# Nanobody mutations against the heme-degrading monooxygenase HmoA

Target, HmoA from Actinomycetes: MGGSGKARVVFLIRIPRERTDEFLRAYDRIRYQVAEGVPGHLVDQVCRSATDPEQWLITSEWSSLAHFEAWERSSDHRELVKPMRECMTEARSLRFAVHEQTSARDRTPARAGAAERSDE

Starting nanobody (numbered sequentially, like the target): QVQLVESGGGSVQAGGSLRLSCAASGSIKILEVLGWFRQAPGKEREGVAALSIGGGTTYYADSVKGRFTVSLDNAKNTVYLQMNSLKPEDTALYYCAAAWDSGGDQLDPKNYDYWGQGTQVTVSA

Predicted complex (target, then binder):
């Protein structure tokens, strides 16, 4: 639904080509601990630019901005993400409140259509 | 890769002014916060002032509000601490520090990742 709920965090980063494997291994070591153990964490995506092999982004979705901010303040956060940060040469964080969200399955005319198909 | 080099320390009489500088070099585009800390003999290192790079938000310890101003020159990659109306209690070794994220209290030294060597400020009565 909308408005006052979820947050989207975008972390725009640059990683030298020779450190890419190191970065991905560092992410792999913590990804499930974060996904399963941090209150309010919903999803991570680590994305590589289609045109610039050193440009990456990490985007994440959170139950609220407050959940993300609590994670960011924690001492566990700094230690867990340190190996990933050490691979970066540039980094920028952007924080958004999710105002609207649409997915292909948000609304289903099949429920209305199923009620109409009772004559078969 | 980040190096921080402070300068501008010295001796001054109470009521005087000093401006500290901290030049940042290396992988500085990873940084989100710059801060000034101080440590007097026999005391814990304490936060003095900090600046968020992206938004320009400033933070000050209560003991220095209205007297000290932190600022950033992006073209020179240099953060400044303008210290006015200095008191003997301001005598300390002053450190520049930087952090790659803005989580937590910006005046808490545990939230900082890179540190300079320090510059001495001495304020005589």
């Amino acid at each position: 639904m909308g408005g006052s709920g979820k947050a989207r965090v975008v972390f725009l980063i640059r990683i030298p080509r020779e450190r890419t494997d190191e970065f991905l291994r560092a992410y792999d070591r913590i990804r499930y601990q974060v996904a399963e153990g941090v209150p309010g964490h919903l999803v991570d995506q680590v994305c590589r630019s289609a045109t610039d092999p050193e440009q990456w982004l990490i985007t994440s979705e959170w139950s609220s901005l407050a959940h993300f901010e609590a994670w960011e303040r924690s001492s566990d956060h700094r230690e867990l993400v340190k190996p990933m940060r050490e691979c970066m040469t540039e980094a920028r964080s952007l924080r958004f409140a999710v105002h609207e969200q649409t997915s292909a399955r948000d609304r289903t005319p099949a429920r209305a259509g199923a009620a109409e198909r009772s004559d078969e | 890769q980040v190096q921080l080099v402070e300068s501008g320390g010295g001796s001054v009489q109470a009521g005087g002014s000093l401006r500290l500088s901290c030049a940042a070099s290396g992988s500085i585009k990873i940084l989100e916060v710059l801060g000034w800390f101080r440590q007097a003999p026999g005391k814990e290192r304490e936060g003095v002032a900090a600046l968020s790079i992206g938004g320009g938000t400033t933070y000050y310890a209560d003991s220095v509000k209205g007297r000290f101003t932190v600022s950033l020159d992006n073209a020179k990659n240099t953060v400044y601490l303008q210290m006015n109306s200095l008191k003997p209690e301001d005598t300390a070794l002053y450190y520049c520090a930087a952090a790659w994220d803005s989580g937590g209290d910006q005046l808490d030294p545990k939230n900082y990742d890179y540190w300079g060597q320090g510059t001495q400020v001495t304020v005589s009565a």

All structures and effects on binding come from computation rather than measurement, and may be mistaken.

## 1. p.Glu32Val + p.Asn111Asp

In the starting nanobody, the initial template, CDR1 residue Glu32 lies near the similarly charged target Glu72, and the backbone of CDR3 residue Asn111 hydrogen-bonds to target Arg78. The pair of mutations is predicted to be neutral, and the template stands. Val32 makes no lasting contact, while Asp111 keeps the backbone bond. Removing one acid and adding another brings no net gain.

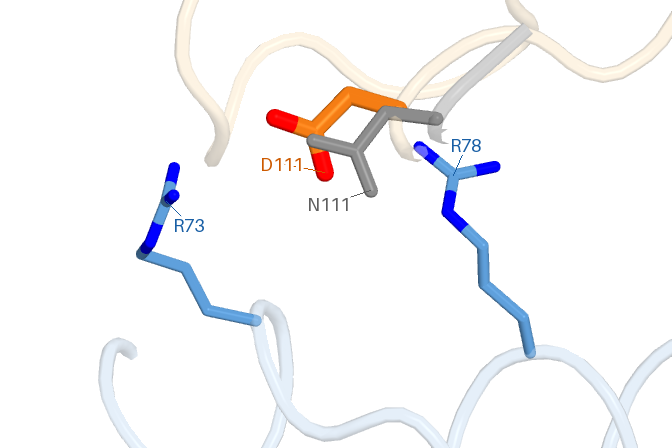
Close-up of p.Asn111Asp with target Arg73 and Arg78, showing the old side chain in gray, the new in orange and target residues in blue. In every panel, a dashed line is a polar contact in that particular model; a bond that most other predictions lack is treated as absent in the text.

## 2. p.Asn111Tyr

Asn111, bonded through its backbone to target Arg78, now becomes aromatic. The candidate scores about level with the template and is not adopted. Tyr111 retains that bond, rests against Arg78 and hydrogen-bonds to the backbone of target Arg73. Why these additions bring no benefit is unclear.

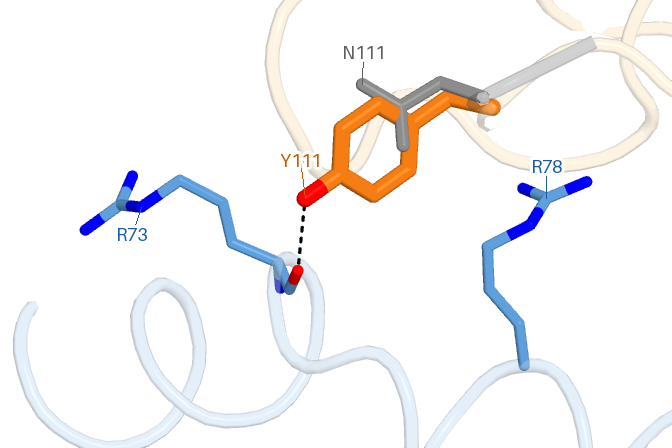
p.Asn111Tyr beside target Arg73 and Arg78.

## 3. p.Gly103Ala

Gly103 in CDR3 only grazes target Glu72, Arg73 and Arg78. Alanine is predicted to boost binding, and this candidate becomes the template. Ala103 sits against Glu72 and Arg73, and nanobody Glu32 is no longer close to Glu72. The methyl group probably fills a small gap and may also restrain the loop.

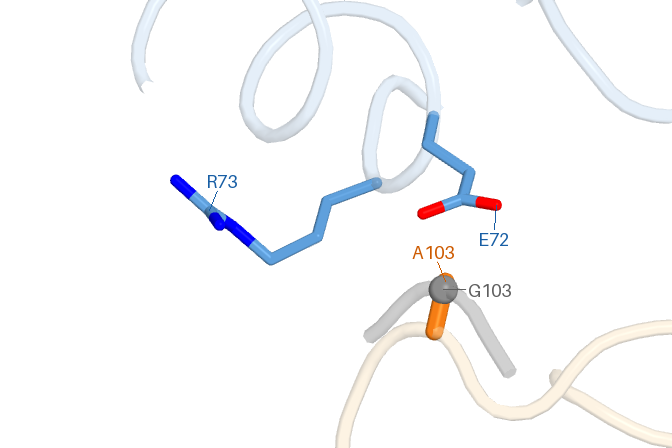
p.Gly103Ala with target Glu72 and Arg73.

## 4. p.Lys29Ile + p.Ala99Gly

Lys29 in CDR1 lies against target Glu90 and forms a backbone-to-backbone hydrogen bond with target Ala91; Ala99 in CDR3 brushes target Arg78. The calculation strongly disfavors the pair, which is dropped. No reliable binding arrangement emerges. Losing a positive charge beside Glu90 or loosening CDR3 with glycine could each be responsible.

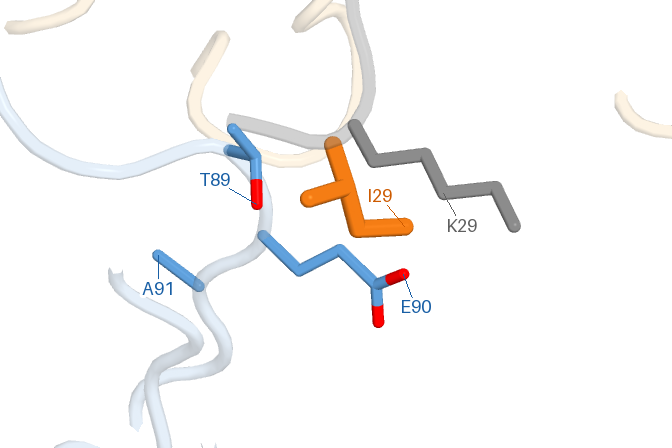
p.Lys29Ile with target Thr89, Glu90 and Ala91.

## 5. p.Tyr112Phe + p.Asp113Arg

Both CDR3 residues meet target Arg78, Tyr112 only marginally and Asp113 through a salt bridge. Predicted binding is much weaker, so the template is retained. The model cannot place this nanobody with confidence. Reversing the charge that faces Arg78 is a plausible cause, although the loss of the tyrosine hydroxyl cannot be assessed separately.

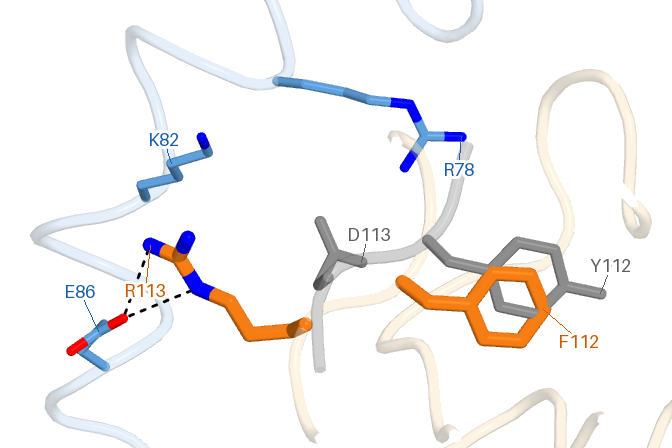
p.Tyr112Phe + p.Asp113Arg with target Arg78, Lys82 and Glu86.

## 6. p.Ala103Arg

Here a long, basic side chain replaces Ala103, which contacts target Glu72 and Arg73. The candidate scores below the template, and alanine stays. Arg103 keeps both contacts and also reaches target Arg78, bringing positive charges together. Repulsion likely outweighs the added contact, suggesting that this site suits a small, uncharged side chain.

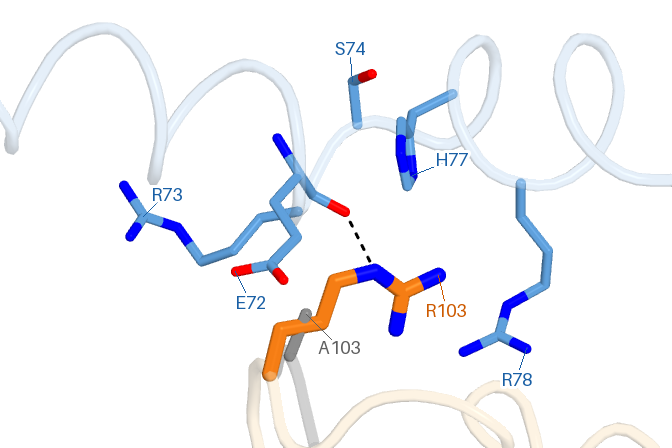
p.Ala103Arg among target Glu72, Arg73, Ser74, His77 and Arg78.

## 7. p.Ser27His

Ser27 in CDR1 has only glancing contact with target Met88 and Thr89. The calculation favors histidine, which joins Ala103 in the template. His27 settles against Thr89; its ring presumably covers surface on this target strand that the short serine hardly reaches.

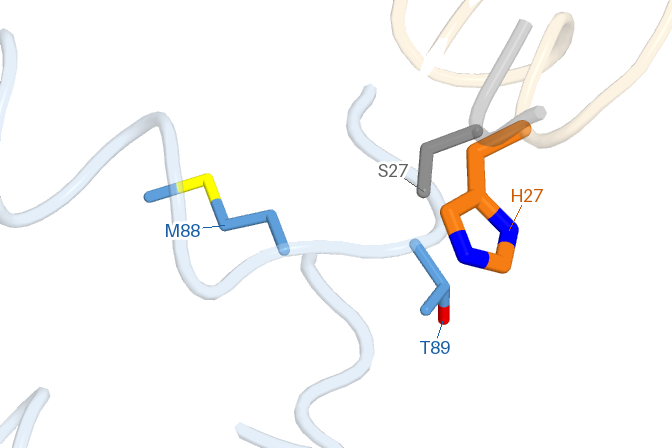
p.Ser27His next to target Met88 and Thr89.

## 8. p.His27Tyr + p.Ala103Gly

In the current template, His27 contacts target Thr89 and Ala103 contacts target Glu72. Together the mutations are predicted to be deleterious, and neither is kept. Tyr27 still meets Thr89, but Gly103 merely skims Glu72 and Arg73, and nanobody Glu32 again approaches Glu72. Given candidate 3, the return to glycine could account for the decline, leaving the effect of tyrosine unresolved.

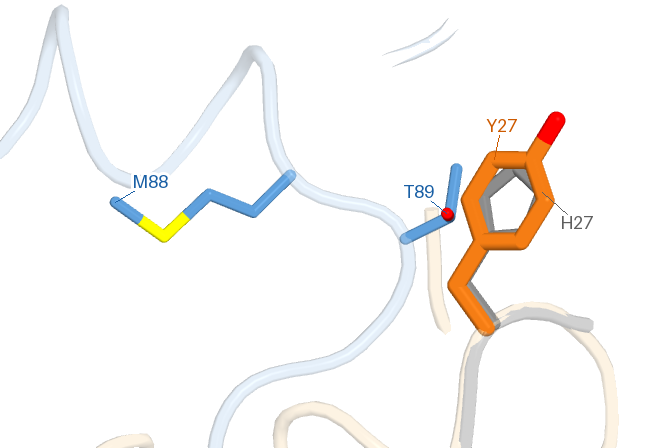
p.His27Tyr with target Met88 and Thr89.

## 9. p.Trp100Phe + p.Gly104Met

Within CDR3, Trp100 lies against target Lys82 and Arg85, while Gly104 just reaches target Arg73. This candidate scores far below the template and is discarded. Phe100 contacts Arg85 and bonds to it through the backbone, but loses Lys82; Met104 leans on Arg73. The smaller ring may cover the long basic side chains less well, or the loop may need glycine at 104.

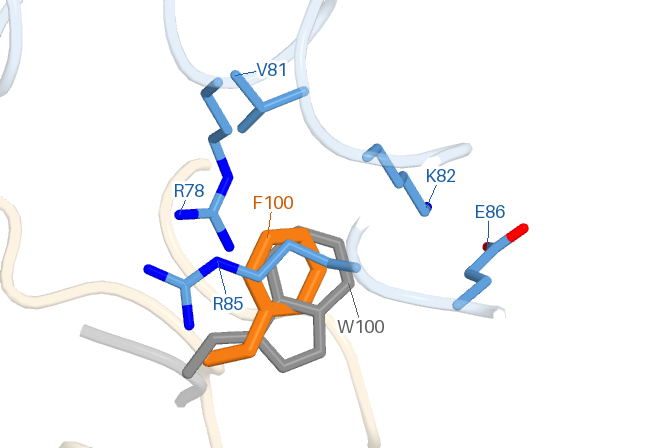
p.Trp100Phe with target Arg78, Val81, Lys82, Arg85 and Glu86.

## 10. p.Asp113Ile

Asp113, the salt-bridge partner of target Arg78, is exchanged for a hydrophobic residue. The mutation is predicted to diminish binding and is not carried forward. Ile113 scarcely meets Arg78. Nanobody Ala103 gains a backbone hydrogen bond to that arginine, and Asn111 trades its backbone bond for a side-chain bond and closer packing. These adjustments apparently cannot replace the charge pair.

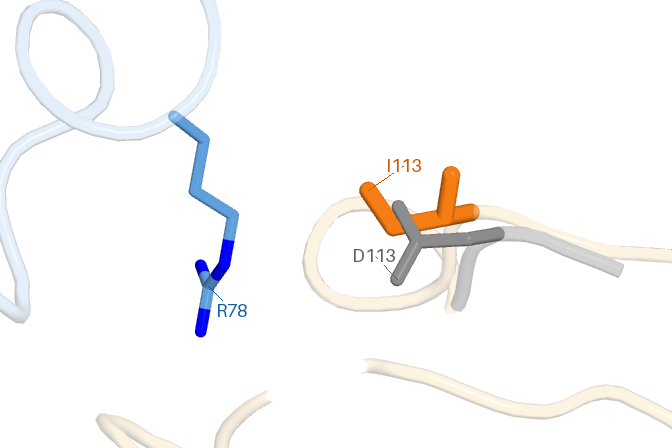
p.Asp113Ile facing target Arg78.

## 11. p.Ile30Phe + p.Asp113Asn

Ile30 in CDR1 nestles against target Met88, Thr89 and Glu90, and Asp113 pairs with target Arg78. The combination is predicted to be highly deleterious, leaving the template unchanged. Its position on the target is uncertain. Asparagine cannot form the salt bridge, and phenylalanine may crowd the target strand, but their contributions are not separable.

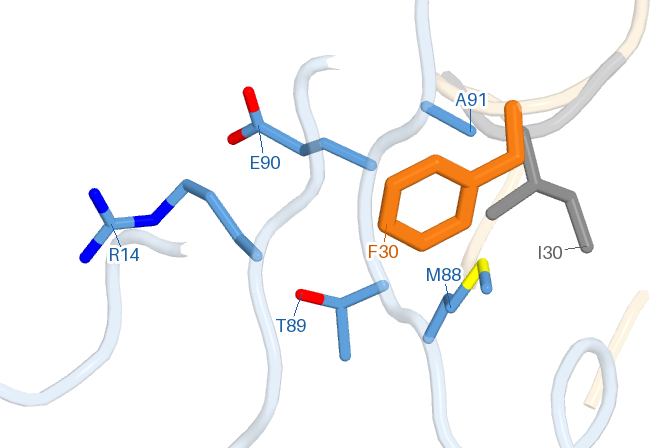
p.Ile30Phe, laid onto the template's pose, with target Arg14, Met88, Thr89, Glu90 and Ala91.

## 12. p.Gly104Thr + p.Asn111Asp

Gly104 lightly touches target Arg73, and the Asn111 backbone bonds to target Arg78. Predicted binding is weaker, and both mutations are set aside. Thr104 rests on Arg73, Asp111 preserves the backbone bond, and nanobody Ile30 gains a backbone bond to target Arg85. These contacts do not explain the loss. Since Asp111 was part of a neutral pair in candidate 1, threonine is the likelier cause, perhaps by restricting the loop's shape.

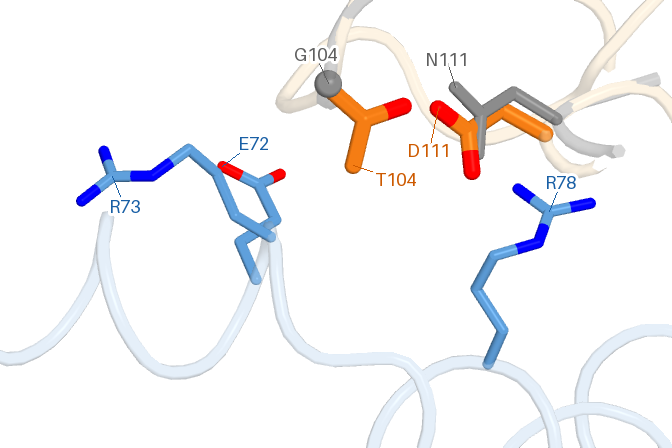
p.Gly104Thr + p.Asn111Asp with target Glu72, Arg73 and Arg78.

## 13. p.Lys29Tyr

Lys29, which contacts target Glu90 and shares a backbone bond with target Ala91, is mutated on its own. Tyrosine is disfavored by the calculation, so lysine remains. Tyr29 preserves both interactions. The difference may be electrostatic, as lysine can complement the acidic Glu90 even without a defined salt bridge.

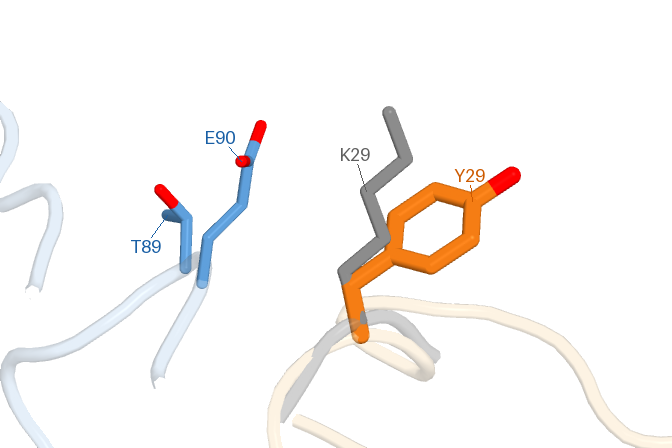
p.Lys29Tyr alongside target Thr89 and Glu90.

## 14. p.His27Glu

An acidic side chain replaces the His27 ring that lies on target Thr89. The change is predicted to diminish binding sharply and is rejected. Glu27 makes only faint contact with Met88 and Thr89, much as serine did. Lost packing probably contributes, and a negative charge in the neighborhood of target Glu90 may add to the cost.

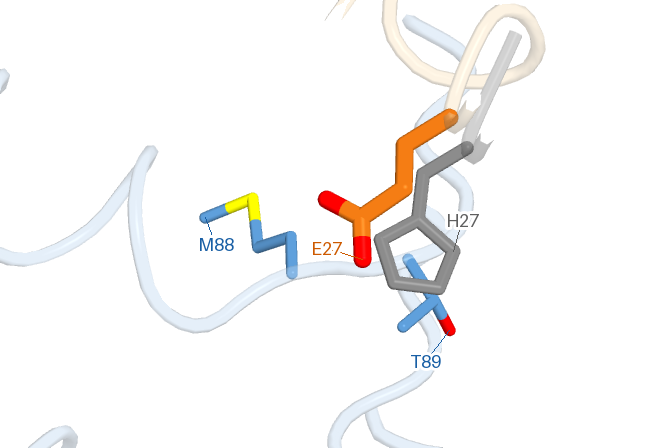
p.His27Glu with target Met88 and Thr89.

## 15. p.Gly54Arg + p.Asn111Tyr

Gly54 in CDR2 has no consistent contact with the target, while Asn111 has its backbone bond to target Arg78. The candidate scores above the template and replaces it, carrying both mutations forward. Arg54 lies against target Arg92 despite their shared charge; Tyr111 rests on target Arg73 and keeps the Arg78 bond. Arginines can stack through their flat guanidinium groups, which may help here. Tyr111 was neutral in an earlier template, hinting at a role for Arg54, but that mutation is not tested alone.

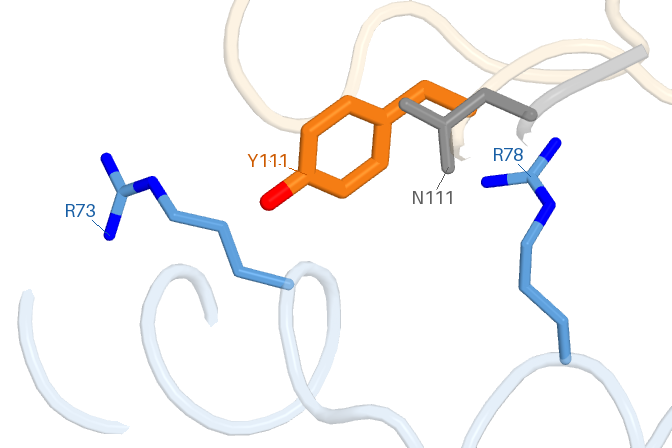
p.Asn111Tyr with target Arg73 and Arg78.

## 16. p.Ile30Tyr

Ile30, seated against target Met88, Thr89 and Glu90, is the only residue changed. Predicted binding is far weaker, and isoleucine is retained. The calculation finds no dependable placement for the nanobody. Together with the phenylalanine in candidate 11, this suggests that the site fits a compact aliphatic side chain and has little room for an aromatic ring.

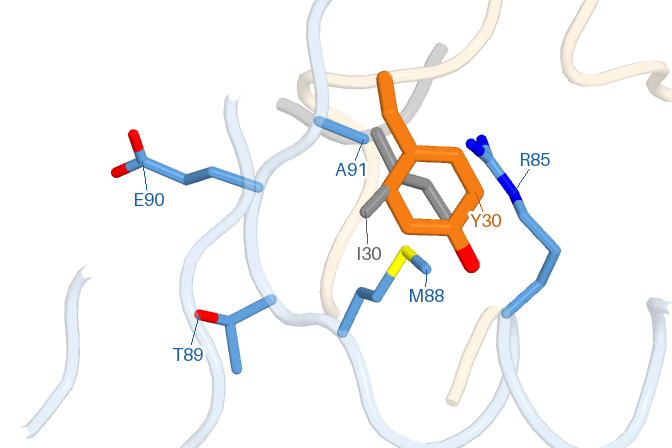
p.Ile30Tyr with target Arg85, Met88, Thr89, Glu90 and Ala91.

## 17. p.Lys29Glu + p.Arg54Phe

Lys29 meets target Glu90 and Ala91, and Arg54 lies along target Arg92. This pair is strongly disfavored by the calculation and is not adopted. Glu29 keeps the Glu90 contact and Ala91 backbone bond, Phe54 still touches Arg92, and nanobody Tyr111 gains a hydrogen bond to the target Arg73 backbone. Placing an acid beside Glu90 is a likely liability, consistent with the other replacements of Lys29, though Phe54 may share the responsibility.

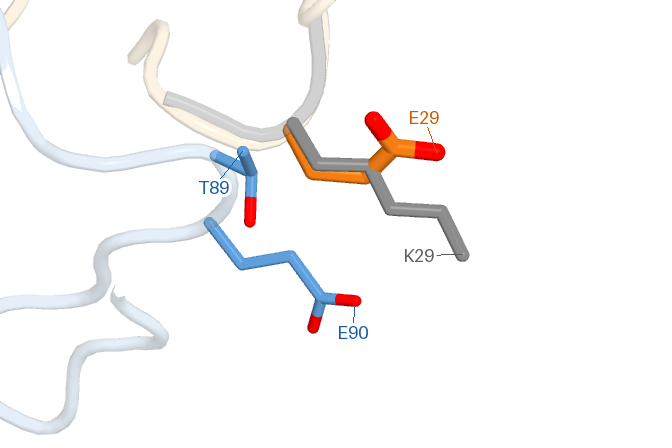
p.Lys29Glu beside target Thr89 and Glu90.

## 18. p.Ser102Tyr

Ser102 in CDR3 is in slight contact with target Arg95. Tyrosine is predicted to be deleterious, and the template keeps serine. Tyr102 gains a backbone hydrogen bond to Arg95, so the contacts do not account for the decline. The bulky ring might disturb the surrounding loop.

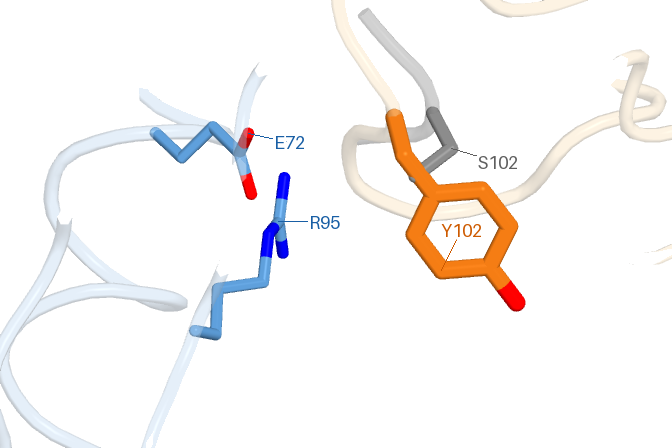
p.Ser102Tyr with target Glu72 and Arg95.

## Final design and target preferences

The best design overall is candidate 15, which carries p.Ser27His + p.Gly54Arg + p.Gly103Ala + p.Asn111Tyr. It scores far above the starting nanobody, and its interface is predicted with moderate confidence.

Final sequence: QVQLVESGGGSVQAGGSLRLSCAASGHIKILEVLGWFRQAPGKEREGVAALSIRGGTTYYADSVKGRFTVSLDNAKNTVYLQMNSLKPEDTALYYCAAAWDSAGDQLDPKYYDYWGQGTQVTVSA

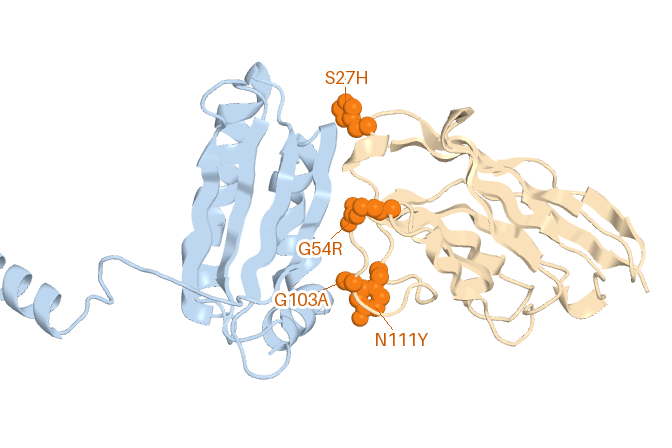
The final complex, with the target in pale blue, the nanobody in pale orange and side chains that differ from the start as orange spheres.

Against the target's largely basic helical surface, the predictions favor CDR3 acids alongside a broad aromatic ring. Nanobody Asp101 and Asp113 form salt bridges with target Arg78, and Trp100 covers Arg78, Lys82 and Arg85. A small Ala103 suits target Glu72. Position 111 is more tolerant, bonding to Arg78 through its backbone, with tyrosine adding contact with Arg73.

Along the target strand, the predictions favor nanobody His27 on Thr89, a positive Lys29 beside Glu90 with its backbone bonded to Ala91, and a compact, hydrophobic Ile30 against Met88 through Glu90. Nanobody Arg54 extends the interface to target Arg92. Framework Gln1, never varied, contacts target Glu86 and bonds to the backbones of Arg85 and Met88.

The calculations argue against removing the acid at nanobody position 113 and against glutamate at 27, tyrosine at 29, 30 or 102, and arginine at 103. Evidence from paired mutations also cautions against glutamate at 29, shrinking Trp100 and enlarging Gly104. Across these candidates, fitting side-chain size and charge to each site appears to matter more than simply adding contacts.